Student: How does a small helical protein grip a surface where greasy patches lie among charged side chains? The target is a PemK/MazF family toxin from a Bacteroidota type II toxin-antitoxin system.

Target sequence: MSFQQGDIVWVDFPFTDGTQTKPRPALVISNEVVNDTGDYILIQITSKVKKDGLSLELTSEDYQEAPLEIKSFIRFHKIFILNESLILSKKTAITKTFKEKVIDSILSLLK

Starting minibinder, 69 residues: DEDEDETEEEEKLSDRPFSKAFYAGALSALRGLQRAREEHGDDPVLTRKVLSDFKAMQRAQWAEAIAQQ

Structure prediction before any mutation:
């Protein structure tokens, strides 16, 4: 099972308070050098509007495939790593142009 | 009309196992990968080392969060 940079995937993200979680959408930002190890670096996707300047809105033009059903935002500072065993399935993908915008936004946090 | 897929629970899960310090560390790991690529290309040994450190940090944060229950 393999995914690529720009895929939006459902993840099984365990938590600490004992309640069940439902799968969450996340964006794969790592490239094949990382992904070929079986690990993926991901960013949180949320439908909540935040006022901290750390979100990118996903519009219908930003999807290479079917858009998510709910208006969604990339939270480009909320970065985590998961092994492929915790990634359930690919849901959709973003365009190359929007992918570059996401990467640039992340890089802006490193300067 | 309510966005239940994007609930406070989803935001809490994303934040709760991982502190502010964790996300700062994750960004630092990405900086390290970016610098290595600029200086040495896509070196798989450096890549696995950074990913190993990233996973270890995340595992420690997850274990600490579980222990607080």

Tutor: It has to cover the nonpolar patches without crowding them or burying unpaired charges. Every structure and outcome here comes from a prediction, with nothing measured at the bench.

Student: Round one is L30→F. In the binder's second helix, L30 rests against target I41 and I79.

Tutor: Computed binding drops sharply, and the binder has no reliable placement. The rigid ring is probably too bulky for the space leucine fills.

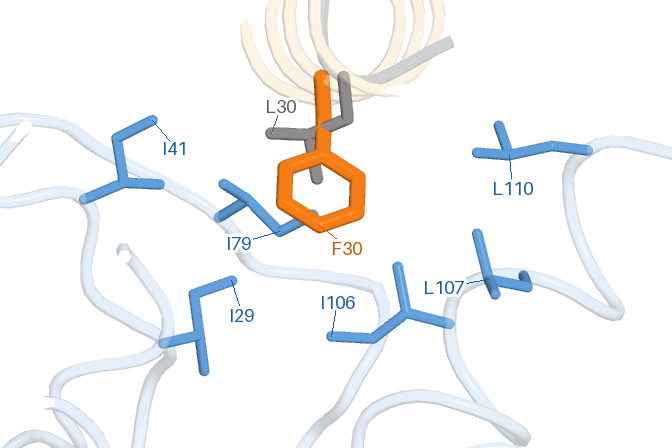
L30→F near target I41 and I79, with the old side chain gray, the new one orange and target residues blue. Dashes in these pictures mark polar contacts in a single prediction; the text goes by what most predictions agree on, which may be fewer bonds.

Student: What about I66→A, in the third helix, where isoleucine touches target T16?

Tutor: That is a poorer predicted binder. Alanine still reaches T16 but presumably covers less of it, and binder E11 loses its salt bridge to target K50.

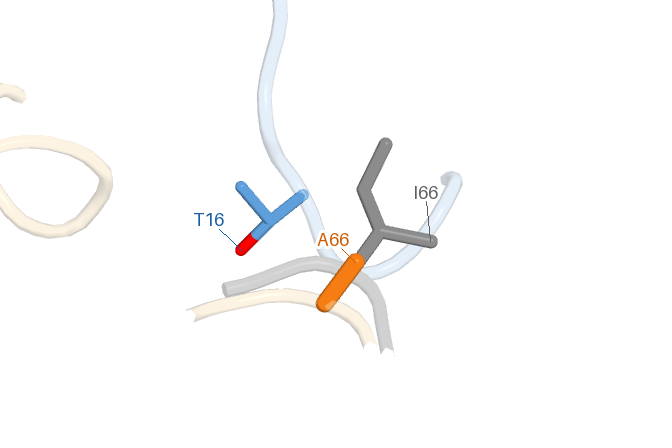
I66→A beside target T16.

Student: A21→K changes a second-helix residue with no steady target contact.

Tutor: Predicted binding is about the same. Lysine finds no partner either, though the pose shifts and salt bridges to target K50 and K78 are lost. The start remains the running best.

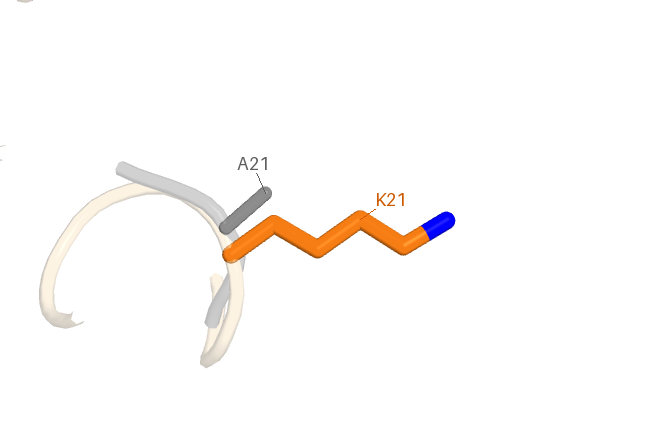
A21→K, with no target residue close enough to draw.

Student: And D42→N? This loop aspartate lies against target V33.

Tutor: Computed binding goes up greatly, making this the running best. Asparagine keeps that contact, and in a shifted pose binder L33 meets target V34 while binder L27 leaves target I79. A neutral amide likely costs less than a charge to hold beside valine.

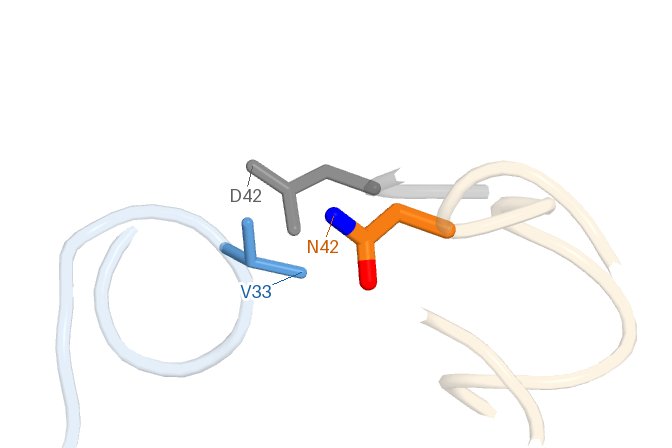
D42→N beside target V33.

Student: With N42 carried forward, next comes K55→I. This third-helix lysine lies along target I81 and forms a salt bridge with target D39.

Tutor: By the model, it is much less likely to bind, and no dependable pose emerges. Lysine seems to suit this boundary, offering carbon to I81 and charge to D39, whereas isoleucine offers only carbon.

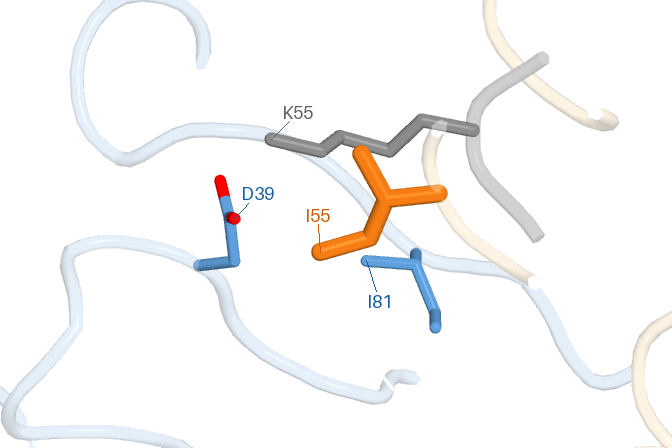
K55→I with target D39 and I81.

Student: Q34→L/L51→V pairs two mutations. Q34, in the second helix, grazes target L107 and L110, while L51, in the third, nestles among target V34, T37 and I81.

Tutor: Predicted binding is far weaker. L34 still only grazes its neighbors, V51 meets target V34 and D39, and the binder shifts, taking its L30 off target I41. Valine may be too short, but either mutation could be responsible.

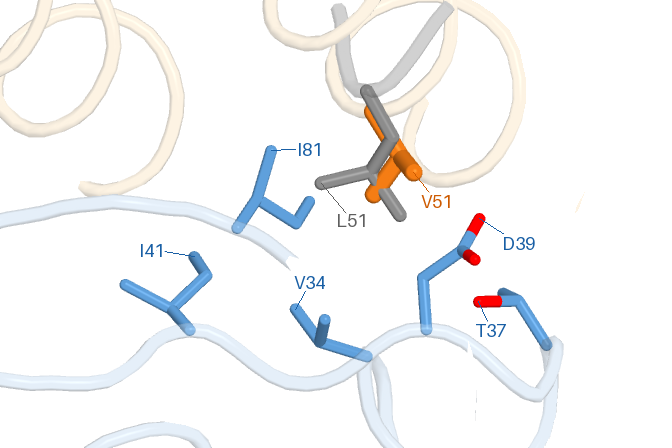
L51→V among target V34, T37, D39, I41 and I81.

Student: What does F54→Y do? That third-helix ring sits against target I41, F80 and I81.

Tutor: It gives a much poorer predicted binder, with no trustworthy pose. The added hydroxyl probably lacks room or a hydrogen-bond partner in this greasy patch.

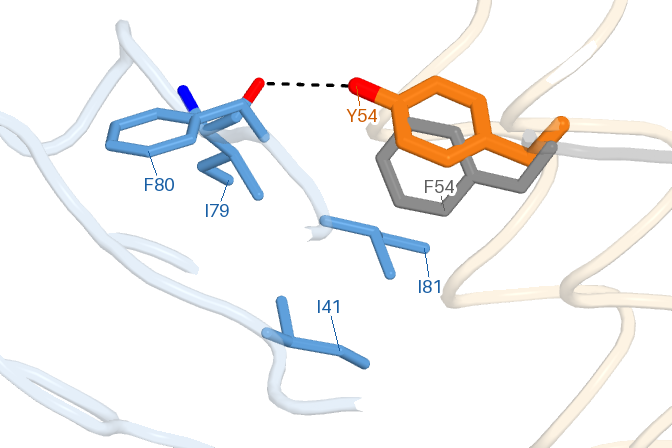
F54→Y among target I41, I79, F80 and I81.

Student: S14→E is in the first helix, where the running best's serine has no lasting contact.

Tutor: Computed binding goes down, despite a new salt bridge to target R24. That pairing may not repay the cost of stripping water from glutamate.

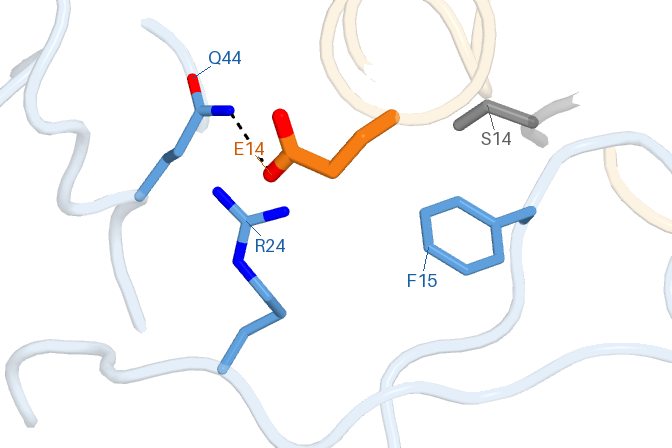
S14→E near target F15, R24 and Q44, with the old binder laid onto the new pose.

Student: And T47→K, where the third-helix threonine just brushes target V33?

Tutor: It is expected to be a far weaker binder. Lysine touches target V33 and T37 and hydrogen-bonds to the V33 backbone. But the pose moves: binder L33 loses target V34, and binder L51 loses target T37 and I81. The long side chain appears to displace more valuable packing.

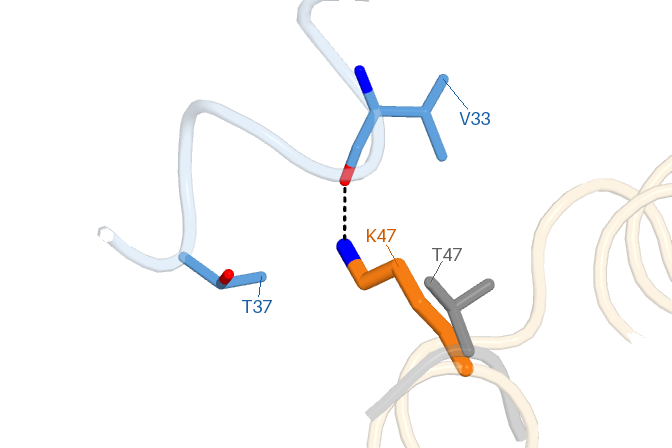
T47→K beside target V33 and T37.

Student: Next is R16→Y/L30→F. First-helix R16 leans on target D17, and L30 now contacts target I41 and L110.

Tutor: Computed binding falls steeply, leaving no convincing pose. L30→F did that alone in the starting design, so it may suffice here, and the tyrosine's effect is unknown.

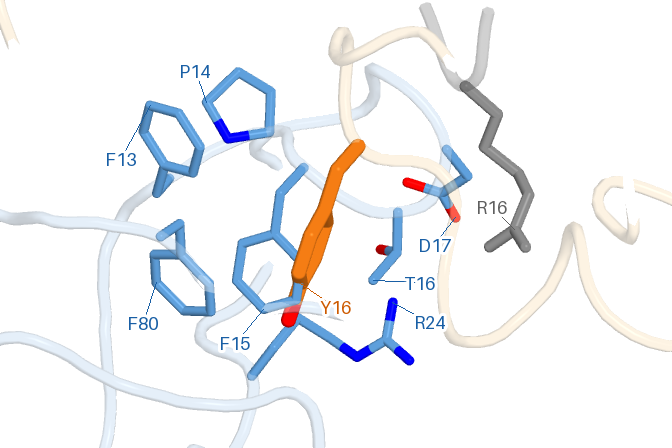
R16→Y near target F15, T16 and D17, with the variant laid onto the earlier design's pose.

Student: What about D15→S? This first-helix aspartate currently has no steady partner.

Tutor: Predicted binding hardly changes, so D15 stays. Serine hydrogen-bonds to target K78, and a shift lets the binder's N-terminal loop bond to target T46, S47 and K48. These bonds may merely replace ones made with water.

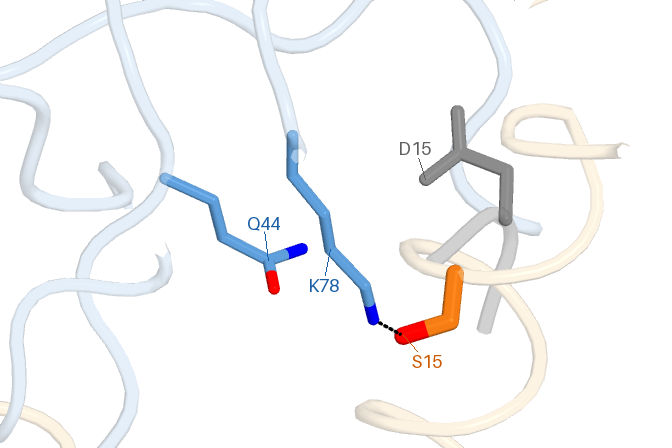
D15→S near target Q44 and K78, with the old binder laid onto the new pose.

Student: Q34→N shortens the glutamine that skims target L107 and L110.

Tutor: The result is much less likely to bind, by the model. Asparagine makes no steady contact, but losing so light a touch doesn't explain so large a drop.

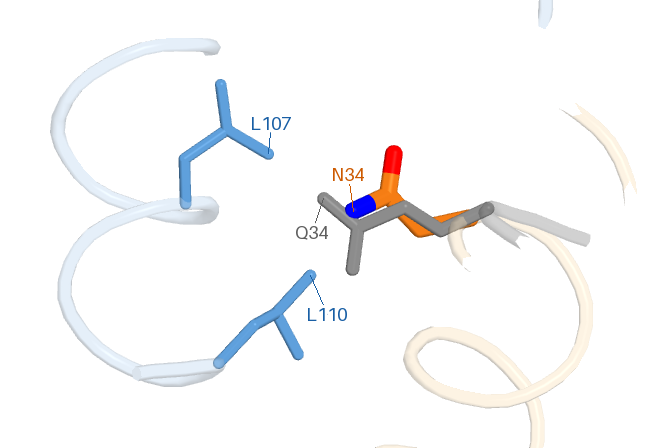
Q34→N near target L107 and L110.

Student: And A26→R? This second-helix alanine sits on target I79.

Tutor: Predicted binding is much weaker. Arginine contacts target I79 and F80 and hydrogen-bonds to the I79 backbone. Binder L27 regains I79, but binder L33 loses target V34. Fitting a large, charged group into this nonpolar spot probably costs more than it returns.

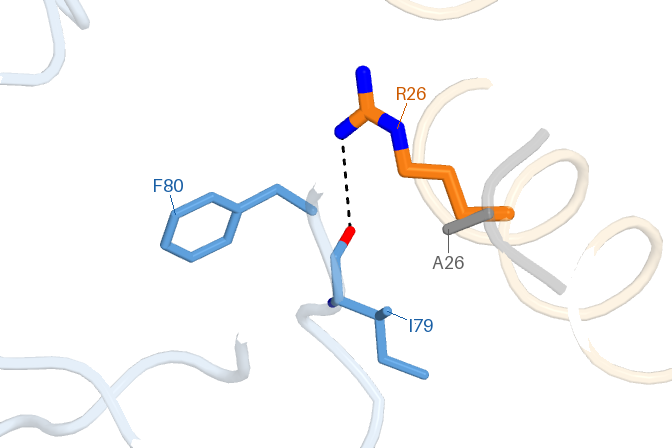
A26→R beside target I79 and F80.

Student: L51→H changes only the leucine lying among target V34, T37 and I81.

Tutor: That makes a far poorer predicted binder, which cannot be placed with confidence. A flat, polar ring likely fits badly here. Together with the valine variant, this suggests a preference for leucine's length and greasiness.

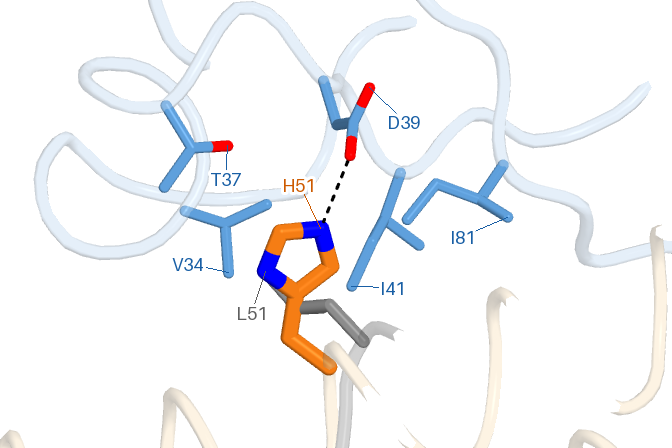
L51→H among target V34, T37, D39, I41 and I81.

Student: What about P17→M, at a first-helix proline with no stable target contact?

Tutor: Predicted binding is stronger, and this becomes the running best. Methionine settles against target F13 and P14, and the pose shifts so that binder E6 engages target T46 and K48. The flexible side chain plausibly covers nonpolar surface that proline cannot reach.

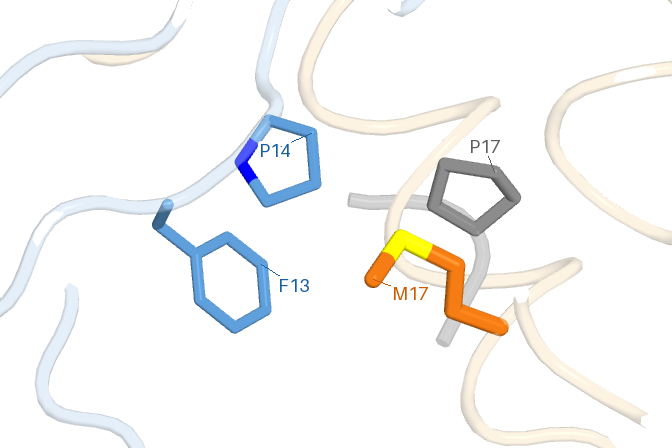
P17→M beside target F13 and P14, with the old binder laid onto the new pose.

Student: On top of M17 and N42 comes D5→E/Y23→L. Loop residue D5 lightly touches target K22, S47 and I70, while second-helix Y23 rests on target H77 and L109.

Tutor: Computed binding goes up, so both join the running best. E5 lies against S47 and I70, and its backbone hydrogen-bonds to K22. L23 keeps only H77, and binder E6 adds packing against target T46. Glutamate's reach may help seat the loop, but neither mutation can be credited alone.

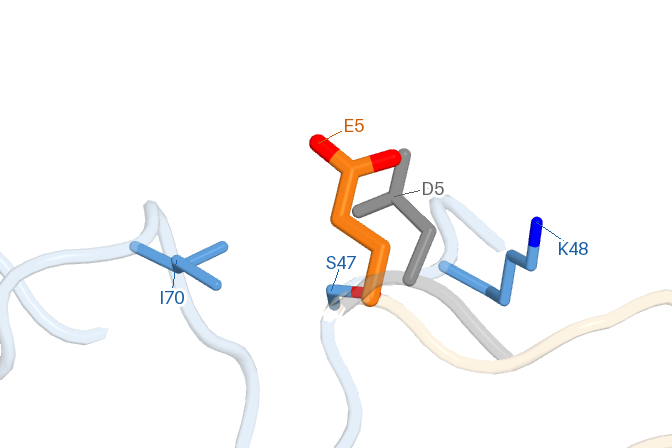
D5→E near target S47, K48 and I70.

Student: E2→Y is in the same loop, where glutamate scarcely reaches target W10.

Tutor: It is about equally likely to bind, by the model, and isn't kept. Tyrosine lies against target W10 and R24, and binder D1 pairs with target K91. Ordering a loose chain end may offset those gains.

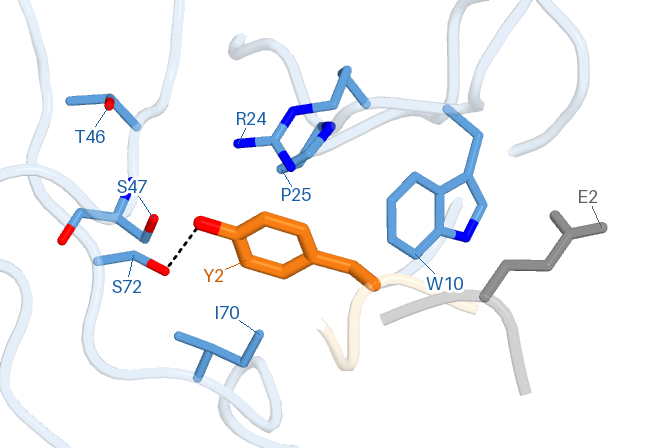
E2→Y near target W10 and R24, with the old binder laid onto the new pose.

Student: And L13→V, where the first-helix leucine meets target F15?

Tutor: Computed binding holds level, and L13 stays. Valine also reaches F15, which suggests this contact tolerates a smaller nonpolar group.

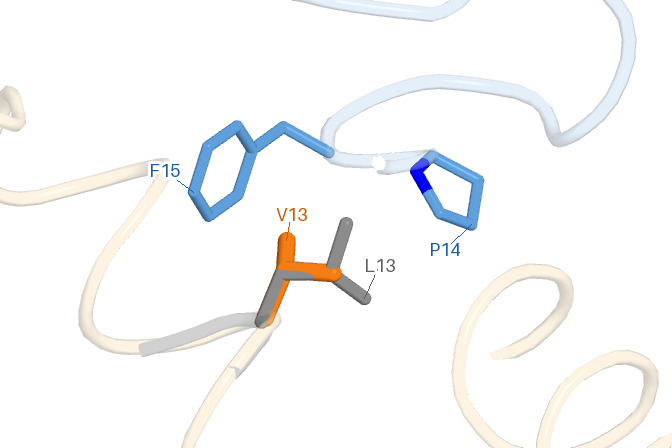
L13→V beside target P14 and F15.

Student: What about E6→Q? This loop glutamate contacts target R24, hydrogen-bonds to target T46, and uses its backbone to bond to target K48.

Tutor: Predicted binding is essentially unchanged, so E6 remains. Glutamine touches all three and hydrogen-bonds with target S47 and K48, while binder E10 and E11 gain salt bridges to target R24 and K78, respectively. The charge at this position seems dispensable.

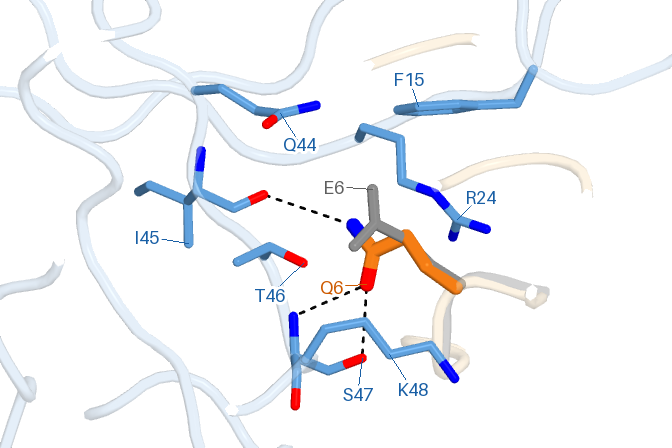
E6→Q among target R24, T46, S47 and K48.

Student: Which design ranks highest overall?

Tutor: The one carrying D5→E/P17→M/Y23→L/D42→N. It is expected to be a much stronger binder than the start, and its interface is modelled with confidence.

Its sequence: DEDEEETEEEEKLSDRMFSKAFLAGALSALRGLQRAREEHGNDPVLTRKVLSDFKAMQRAQWAEAIAQQ

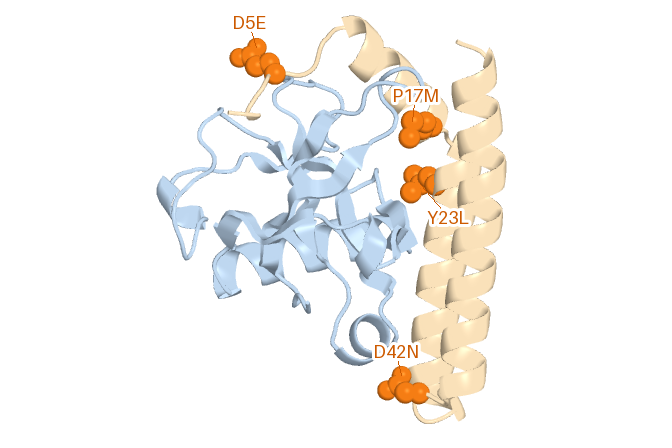
The whole final complex, with the target pale blue, the binder pale orange and side chains that differ from the start as orange spheres.

Student: So what does this target want from a binder?

Tutor: The predictions favor a closely fitted nonpolar core, with a small A26, leucines at 30 and 51, and F54 on the binder covering target V34, I41, I79, F80 and I81. Around that core, they favor binder K55 paired with target D39, a neutral N42 beside target V33, and M17 reaching target F13 and P14. Binder Q34 is worth keeping though its role is unclear, and E5 and L23 are supported only as a pair.

They disfavor extra bulk, charge or polar groups in the core, as well as lysine at binder position 47, glutamate at 14 and alanine at 66. Positions 2, 6, 13, 15 and 21 tolerate the mutations tried. An added hydrogen bond or salt bridge does not by itself mean stronger predicted binding, especially when it comes at the expense of nonpolar packing.